Edits to a nanobody modelled against a DUF4911 domain-containing protein

The starting design is a 117-residue nanobody, modelled against the side of a DUF4911 domain-containing protein from Bacteroidota. All structures and reported effects come from computational prediction, not measurement.

Target: MRLIEFKAVDKYENEYLIFINPEHIESIYTVTNKSRIAISLVSGNPVEVKHTLEEVMKKLSINVESTDYKRTDKEH

Starting nanobody: EVQLVESGGGLVQPGGSLRLSCAASGGTSKYLMTGWFRQAPGKEREFVAAITNSNSIKAYADSVKGRFTISADNSKNTAYLQMNSLKPEDTAVYYCAKFDGDDVDDWGQGTLVTVSS

Predicted complex (target, then binder):
């Protein structure tokens, strides 16, 4: 199982890290607020991530070829 | 080099439907995504929808949520955009594109969609 890391935000604007299985994603929507993307999961509850659309789609697309999941030692 | 050919545009009444097709030929499949953009007169080209080539994850602009559906038929190397509940604001030239992130690498010629009484 491959998990992809995203920086998400909750309804109070608190940032947190979330790891998402791409197979659980139903669809992705741009949000009028720039730099936010809504990821709709099969569970039904969308997650808002603090990334551009290009960043999200690229993270989800590259699991096939040259770059495997990369462990990150992020501050915070 | 990939060649992209859009089809399916036309004149339709508000509330109507159209299906756009994007046939790809000649190129390598190194692009991660196939998508649709549109440009209305006097406006900048804007994102509409995209599908990832490897696992069919779909993305949409908020303005078309629930109305447009992107799909792909890999046996025909063709992507589709089903457009339902069309509004006058959807009037634009629709471009198919293949890209792998920030920049669109290849565009089609465009197909005009006009939504008007």
């Amino acid at each position: 199982m491959r998990l992809i890391e995203f920086k998400a935000v909750d309804k109070y604007e608190n940032e947190y890290l979330i790891f998402i299985n791409p197979e659980h994603i139903e669809s992705i929507y741009t949000v009028t607020n720039k730099s936010r993307i809504a990821i709709s999961l099969v569970s039904g509850n969308p997650v808002e991530v603090k990334h551009t659309l290009e960043e999200v789609m690229k993270k989800l697309s590259i699991n096939v070829e040259s770059t495997d999941y990369k462990r990150t030692d992020k501050e915070h | 080099e990939v060649q992209l050919v859009e089809s399916g545009g036309g004149l339709v009444q508000p509330g109507g439907s159209l299906r756009l097709s994007c046939a790809a030929s000649g190129g390598t499949s190194k692009y991660l995504m196939t998508g649709w953009f549109r440009q209305a007169p006097g406006k900048e080209r804007e994102f509409v929808a995209a599908i990832t080539n490897s696992n069919s994850i779909k993305a949409y602009a908020d303005s078309v949520k629930g109305r447009f559906t992107i799909s792909a038929d890999n046996s025909k190397n063709t992507a589709y955009l089903q457009m339902n509940s069309l509004k006058p604001e959807d009037t634009a030239v629709y471009y198919c594109a293949k890209f792998d992130g920030d920049d669109v690498d290849d565009w089609g010629q465009g197909t005009l969609v006009t939504v008007s009484s």

Residues are numbered sequentially along each chain, without an antibody numbering scheme. Nanobody K58, Y60 and D62 form backbone hydrogen bonds with a target strand at I28 and T30, while nanobody Y60 and K65 lie against target Y29. Nanobody M33, F47, I57 and A59 cover a largely nonpolar patch comprising target I28, T30 and the helical residues L53, M57 and L60. Nanobody L32 meets the adjoining target loop at S61 and I62. Each trial edits the nanobody and is compared with the reference, the best design so far.

Trial 1, G101L in CDR3, leaves predicted binding essentially unchanged. The glycine only grazes target E54 and K58, whereas leucine rests against target K58. The added contact brings no evident benefit, and the starting design remains the reference.

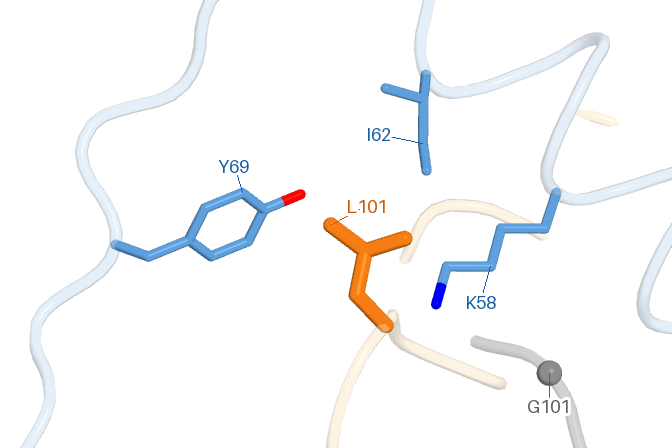
G101L near target K58, I62 and Y69, with the old binder laid onto the new pose and the old side chain in gray, the new in orange and target residues in blue. The close-ups each come from a single predicted structure, whose polar contacts are dashed; the description keeps to bonds found in a majority of the models.

In trial 2, I57T in CDR2 is predicted to destabilize the complex and is not kept. The isoleucine sits against target I28 and L60, but the threonine variant cannot be placed with confidence. A smaller, more polar side chain probably covers this hydrophobic site poorly.

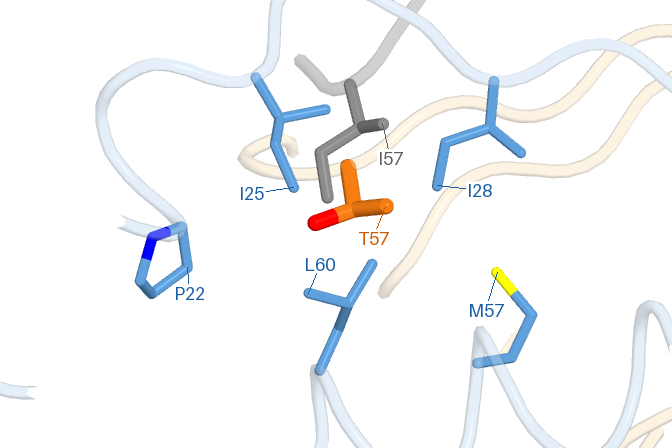
I57T beside target P22, I25, I28, M57 and L60.

Trial 3 makes T52M, also in CDR2, and predicted binding is stronger. Threonine only brushes target M57 and S61, while the longer, flexible methionine lies against both and reaches target L60. Fuller coverage of the helix end plausibly outweighs a new like-charge approach between nanobody D102 and target E54. This variant becomes the reference.

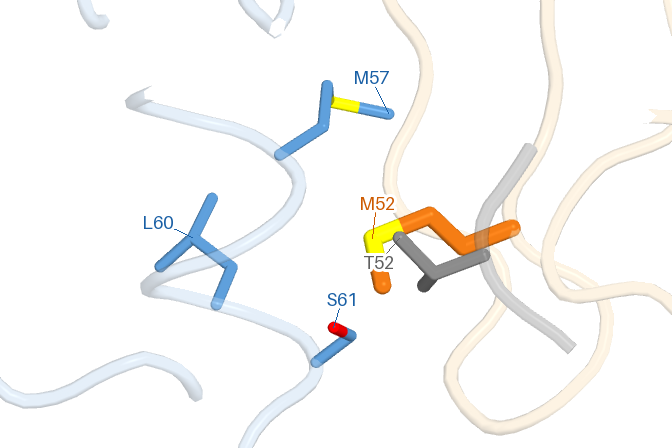
T52M with target M57, L60 and S61.

With L32Y/M52F/I57P in trial 4, predicted binding is much weaker, and the edits are dropped. In the reference, CDR1 residue L32 touches target S61, M52 covers the helix end, and I57 meets target I25, I28 and L60. The variant has no reliable placement. Aromatic rings could crowd the interface and proline could distort CDR2, but these effects cannot be separated.

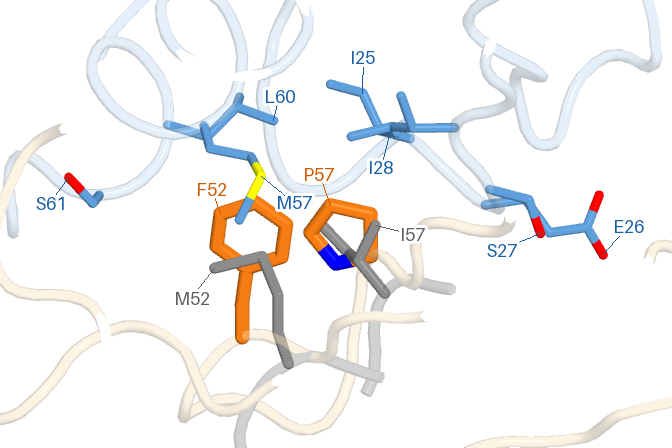
M52F and I57P near target I25, I28, M57, L60 and S61.

Trial 5, L32P/I57T/K58A, is predicted to destabilize the complex and is also discarded. Its binding mode is uncertain. Nanobody K58 bonds to target I28 through its backbone, which alanine could in principle still do. I57T, already unfavorable alone, may be enough to explain the loss.

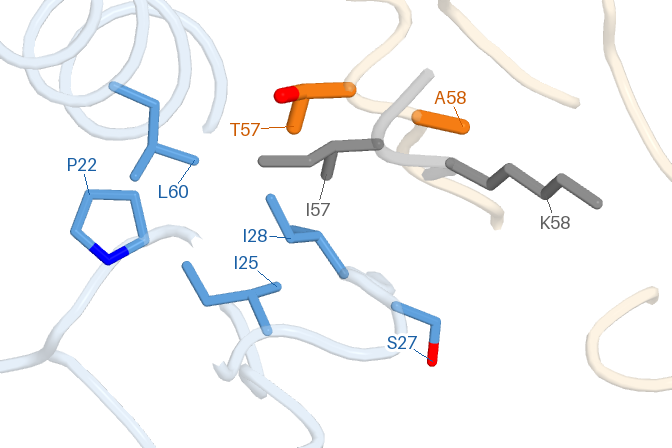
I57T and K58A near target I25, S27, I28 and L60.

In trial 6, the CDR3 pair F99Y/G101L is predicted to stabilize the complex and is carried forward. Neither aromatic residue at position 99 makes a persistent target contact. Leucine replaces a glycine that skims target E54 and settles against target M57 and K58, whose long side chains offer nonpolar surface. Nanobody A59 also gains target L53, and nanobody Y60 gains target S27. Because G101L alone was neutral on the starting design, its value may depend on Y99 or M52.

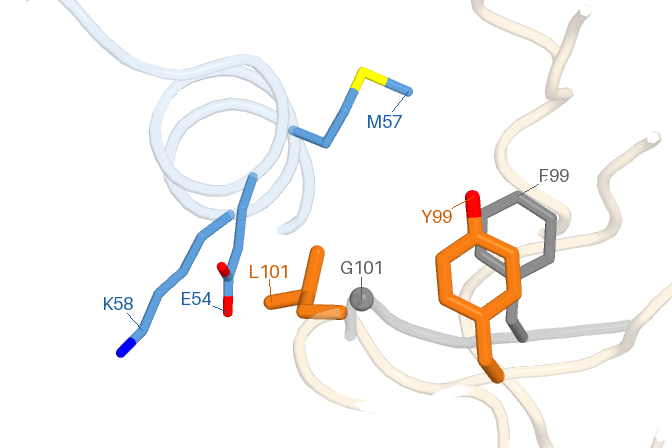
F99Y and G101L with target E54, M57 and K58.

Predicted binding is weaker for trial 7, M52T/S54I/K58R in CDR2, so the reference stands. Threonine gives up methionine's close contact with target M57, L60 and S61. Isoleucine reaches target N63, where serine had no regular partner, and arginine preserves the backbone bond to target I28. Nanobody L101 trades target K58 for I62, and nanobody A59 trades target L53 for M57. The reversal at position 52 is a plausible cause, although it is not isolated.

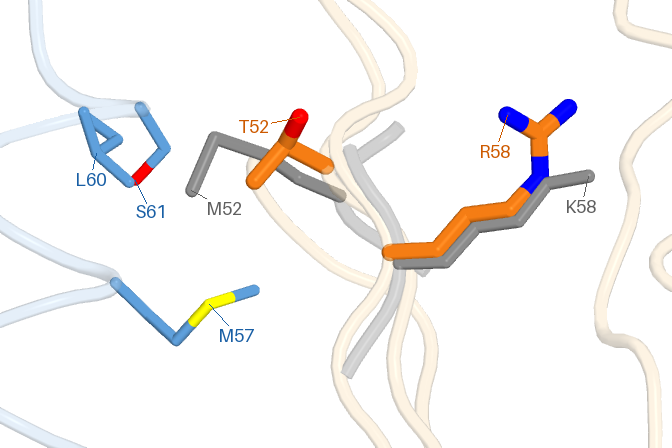
M52T and K58R with target M57, L60 and S61.

Trial 8, I57T/L101I, is predicted to destabilize the complex greatly and is set aside. The original residues contact target I28 and L60, and target M57 and K58, respectively, but no dependable pose emerges after editing. Branching closer to the backbone at position 101 may compound the known cost of I57T.

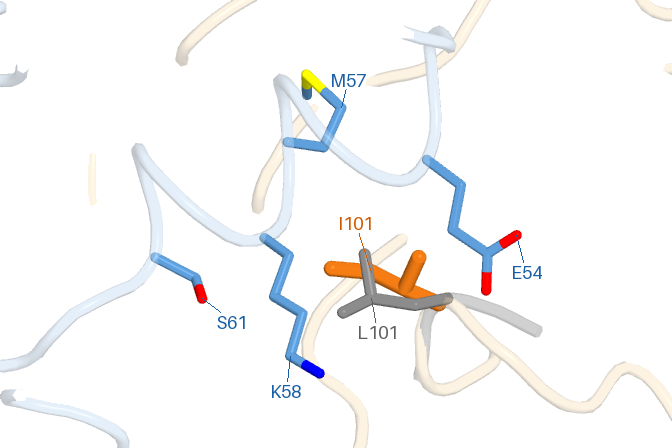
L101I near target E54, M57, K58 and S61, with the variant laid onto the earlier pose.

For L32S/I57F/K58R in trial 9, predicted binding is far weaker, and the reference is retained. Serine removes the leucine that meets target S61, and phenylalanine puts a rigid ring where isoleucine fits against target I28 and L60. Without a trustworthy pose, even the backbone bond at nanobody position 58 cannot be assessed. Hydrophobicity alone may be insufficient at position 57, though the accompanying edits leave this open.

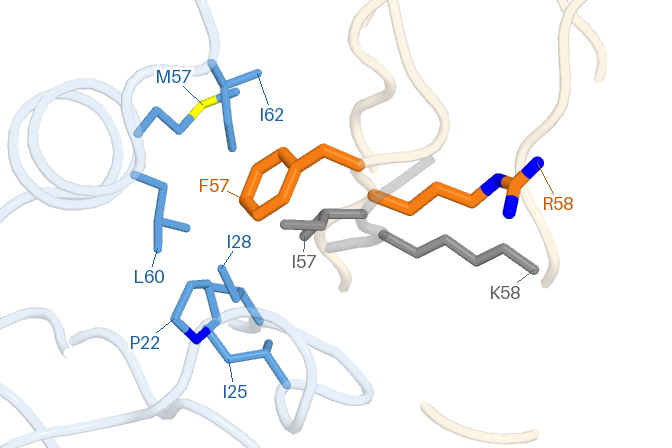
I57F and K58R near target I25, I28, M57 and L60.

Trial 10 combines K30N/K58R/D105Y, giving stronger predicted binding and a new reference. In CDR1, asparagine lightly touches target D68, Y69 and K70, where lysine had no lasting contact. Arginine keeps the backbone bond to target I28, and neither aspartate nor tyrosine at CDR3 position 105 consistently engages the target. These contacts do not explain the gain.

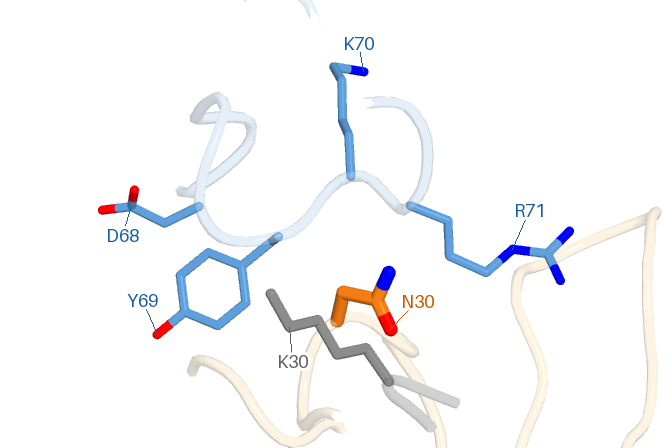
K30N with target D68, Y69, K70 and R71.

In trial 11, Y31L/S54P/L101P weakens predicted binding and is not adopted. Position 31 in CDR1 loses its contact with target R71, and position 54 moves from target V64 to S61 and I62. Proline at 101 only skims target K58, where leucine covered both M57 and K58. The nanobody shifts, with its M52 exchanging target S61 for I28. Reduced coverage of the helix may contribute to the loss.

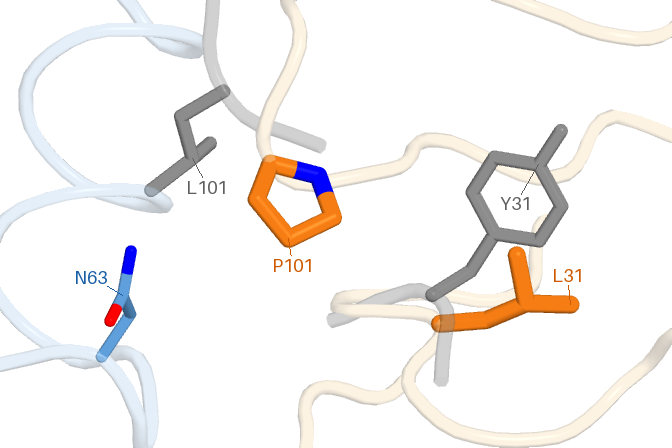
Y31L and L101P with target N63, the old binder laid onto the new pose.

Trial 12, M52T/S56G in CDR2, is predicted to destabilize the complex, leaving the reference in place. Threonine retains only target M57 from methionine's contacts, and position 56 stays unengaged. As the pose moves, nanobody N55 gains a hydrogen bond to the backbone of target L60, but nanobody L101 leaves target M57 and K58. The new bond apparently fails to offset the lost packing.

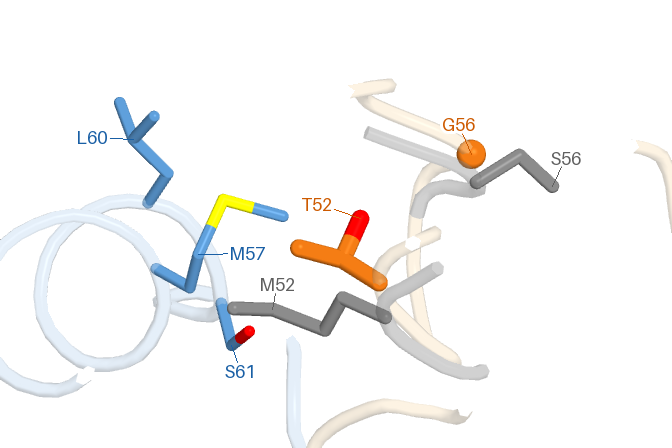
M52T and S56G with target M57, L60 and S61.

Trial 13 introduces S54I/N55L/D102H, and predicted binding is much weaker, so none is kept. Beforehand, nanobody S54 touches target V64, N55 grazes target L60, and D102 has no stable partner. The variant's position is unresolved. Making two polar CDR2 residues hydrophobic may disturb that loop, but the sparse contacts identify no cause.

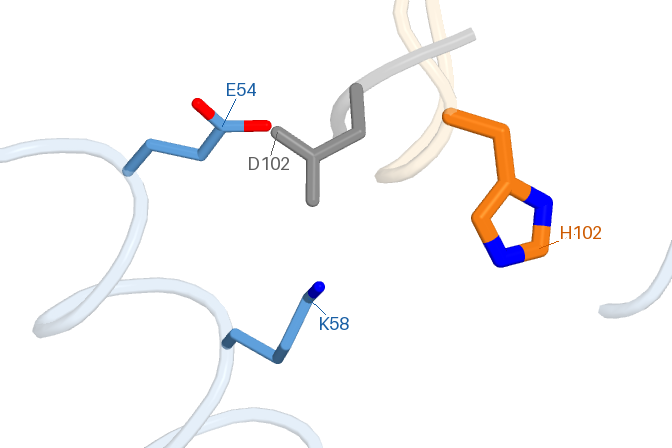
D102H near target E54 and K58, with the variant laid onto the earlier pose.

N30I/Y31L/I57W, in trial 14, is predicted to destabilize the complex severely and is discarded. The edits replace CDR1 residues lying near target D68 through R71, along with the isoleucine against target I28 and L60. No confident placement results. Tryptophan may be too bulky for that site, although the CDR1 edits could share responsibility.

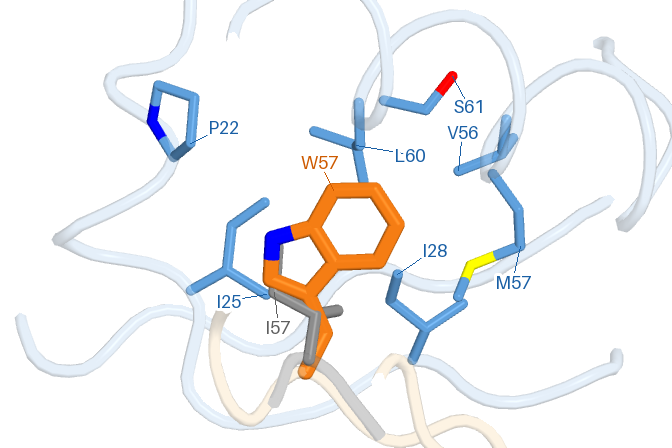
I57W near target I25, I28, M57 and L60, with the variant laid onto the earlier pose.

In trial 15, M33F/M52T/V104R is predicted to stabilize the complex and becomes the reference. Phenylalanine in CDR1 extends the contact with target M57 to E54. Threonine keeps target M57 and S61 but releases L60, and arginine in CDR3 gives up valine's contact with target R71. The pose shifts so that nanobody L32 meets target K58 and forms a backbone hydrogen bond to target S61, while nanobody N55 bonds to the backbone of target L60. Nanobody I57, A59 and L101 lose target I28, L53 and M57, respectively. M52T accompanied losses in trials 7 and 12, so the preferred size there seems to depend on its neighbors, perhaps the larger F33.

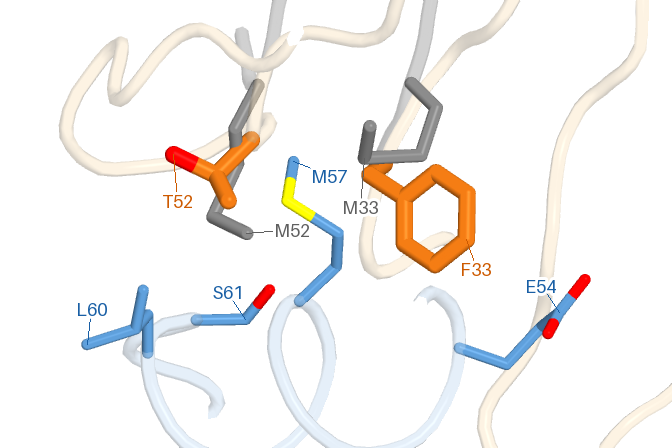
M33F and M52T with target E54, M57, L60 and S61.

Trial 16 tests Y105N, for which predicted binding is far weaker, and tyrosine stays. In the reference pose, the tyrosine both lies against target E54 and hydrogen-bonds to it, whereas asparagine makes no sustained contact. Nanobody N55 also loses its bond to target L60. Asparagine can donate hydrogen bonds but probably lacks the reach and ring surface needed here.

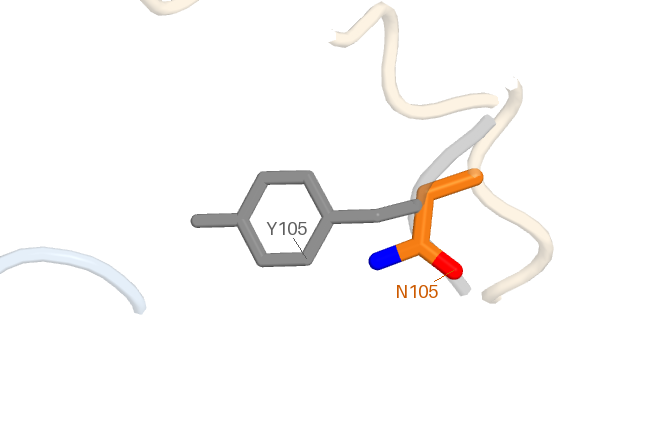
Y105N with the old binder laid onto the new pose and no target residue close enough to draw.

The best design overall is that of trial 15, carrying K30N/M33F/K58R/F99Y/G101L/V104R/D105Y, with position 52 back at threonine. Its predicted binding is far stronger than at the start, and the modelled interface is moderately confident.

Best design: EVQLVESGGGLVQPGGSLRLSCAASGGTSNYLFTGWFRQAPGKEREFVAAITNSNSIRAYADSVKGRFTISADNSKNTAYLQMNSLKPEDTAVYYCAKYDLDDRYDWGQGTLVTVSS

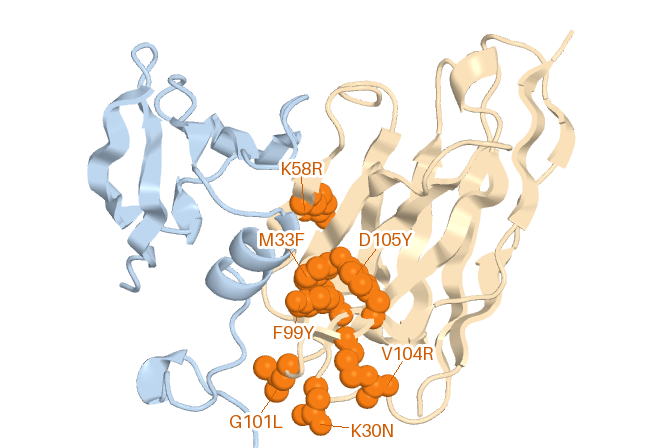
The final complex, with the target in pale blue, the nanobody in pale orange and side chains that differ from the start as orange spheres.

The predictions favor a binder that pairs its backbone with target I28 and T30, here through nanobody R58, Y60 and D62, and covers target L53, M57 and L60 with nonpolar groups such as nanobody F47, F33, A59 and I57. Position 58 accepts lysine or arginine. Single edits most clearly support isoleucine at 57 and, in the final pose, tyrosine at 105, which joins nanobody F33 and Y99 around target E54. Methionine helps at position 52 in the earlier pose, while threonine serves alongside F33.

At the edge of this patch, the final model pairs nanobody D103 with target K58 in a salt bridge, places nanobody L32 and L101 against the target loop, and uses polar nanobody S54 and N55 to bond to the backbones of target I62 and L60. The predictions argue against shortening Y105 or replacing I57. With less certainty, because the edits came in combination, they also disfavor replacing L32, making positions 54 and 55 hydrophobic, or introducing proline into the contacting loops.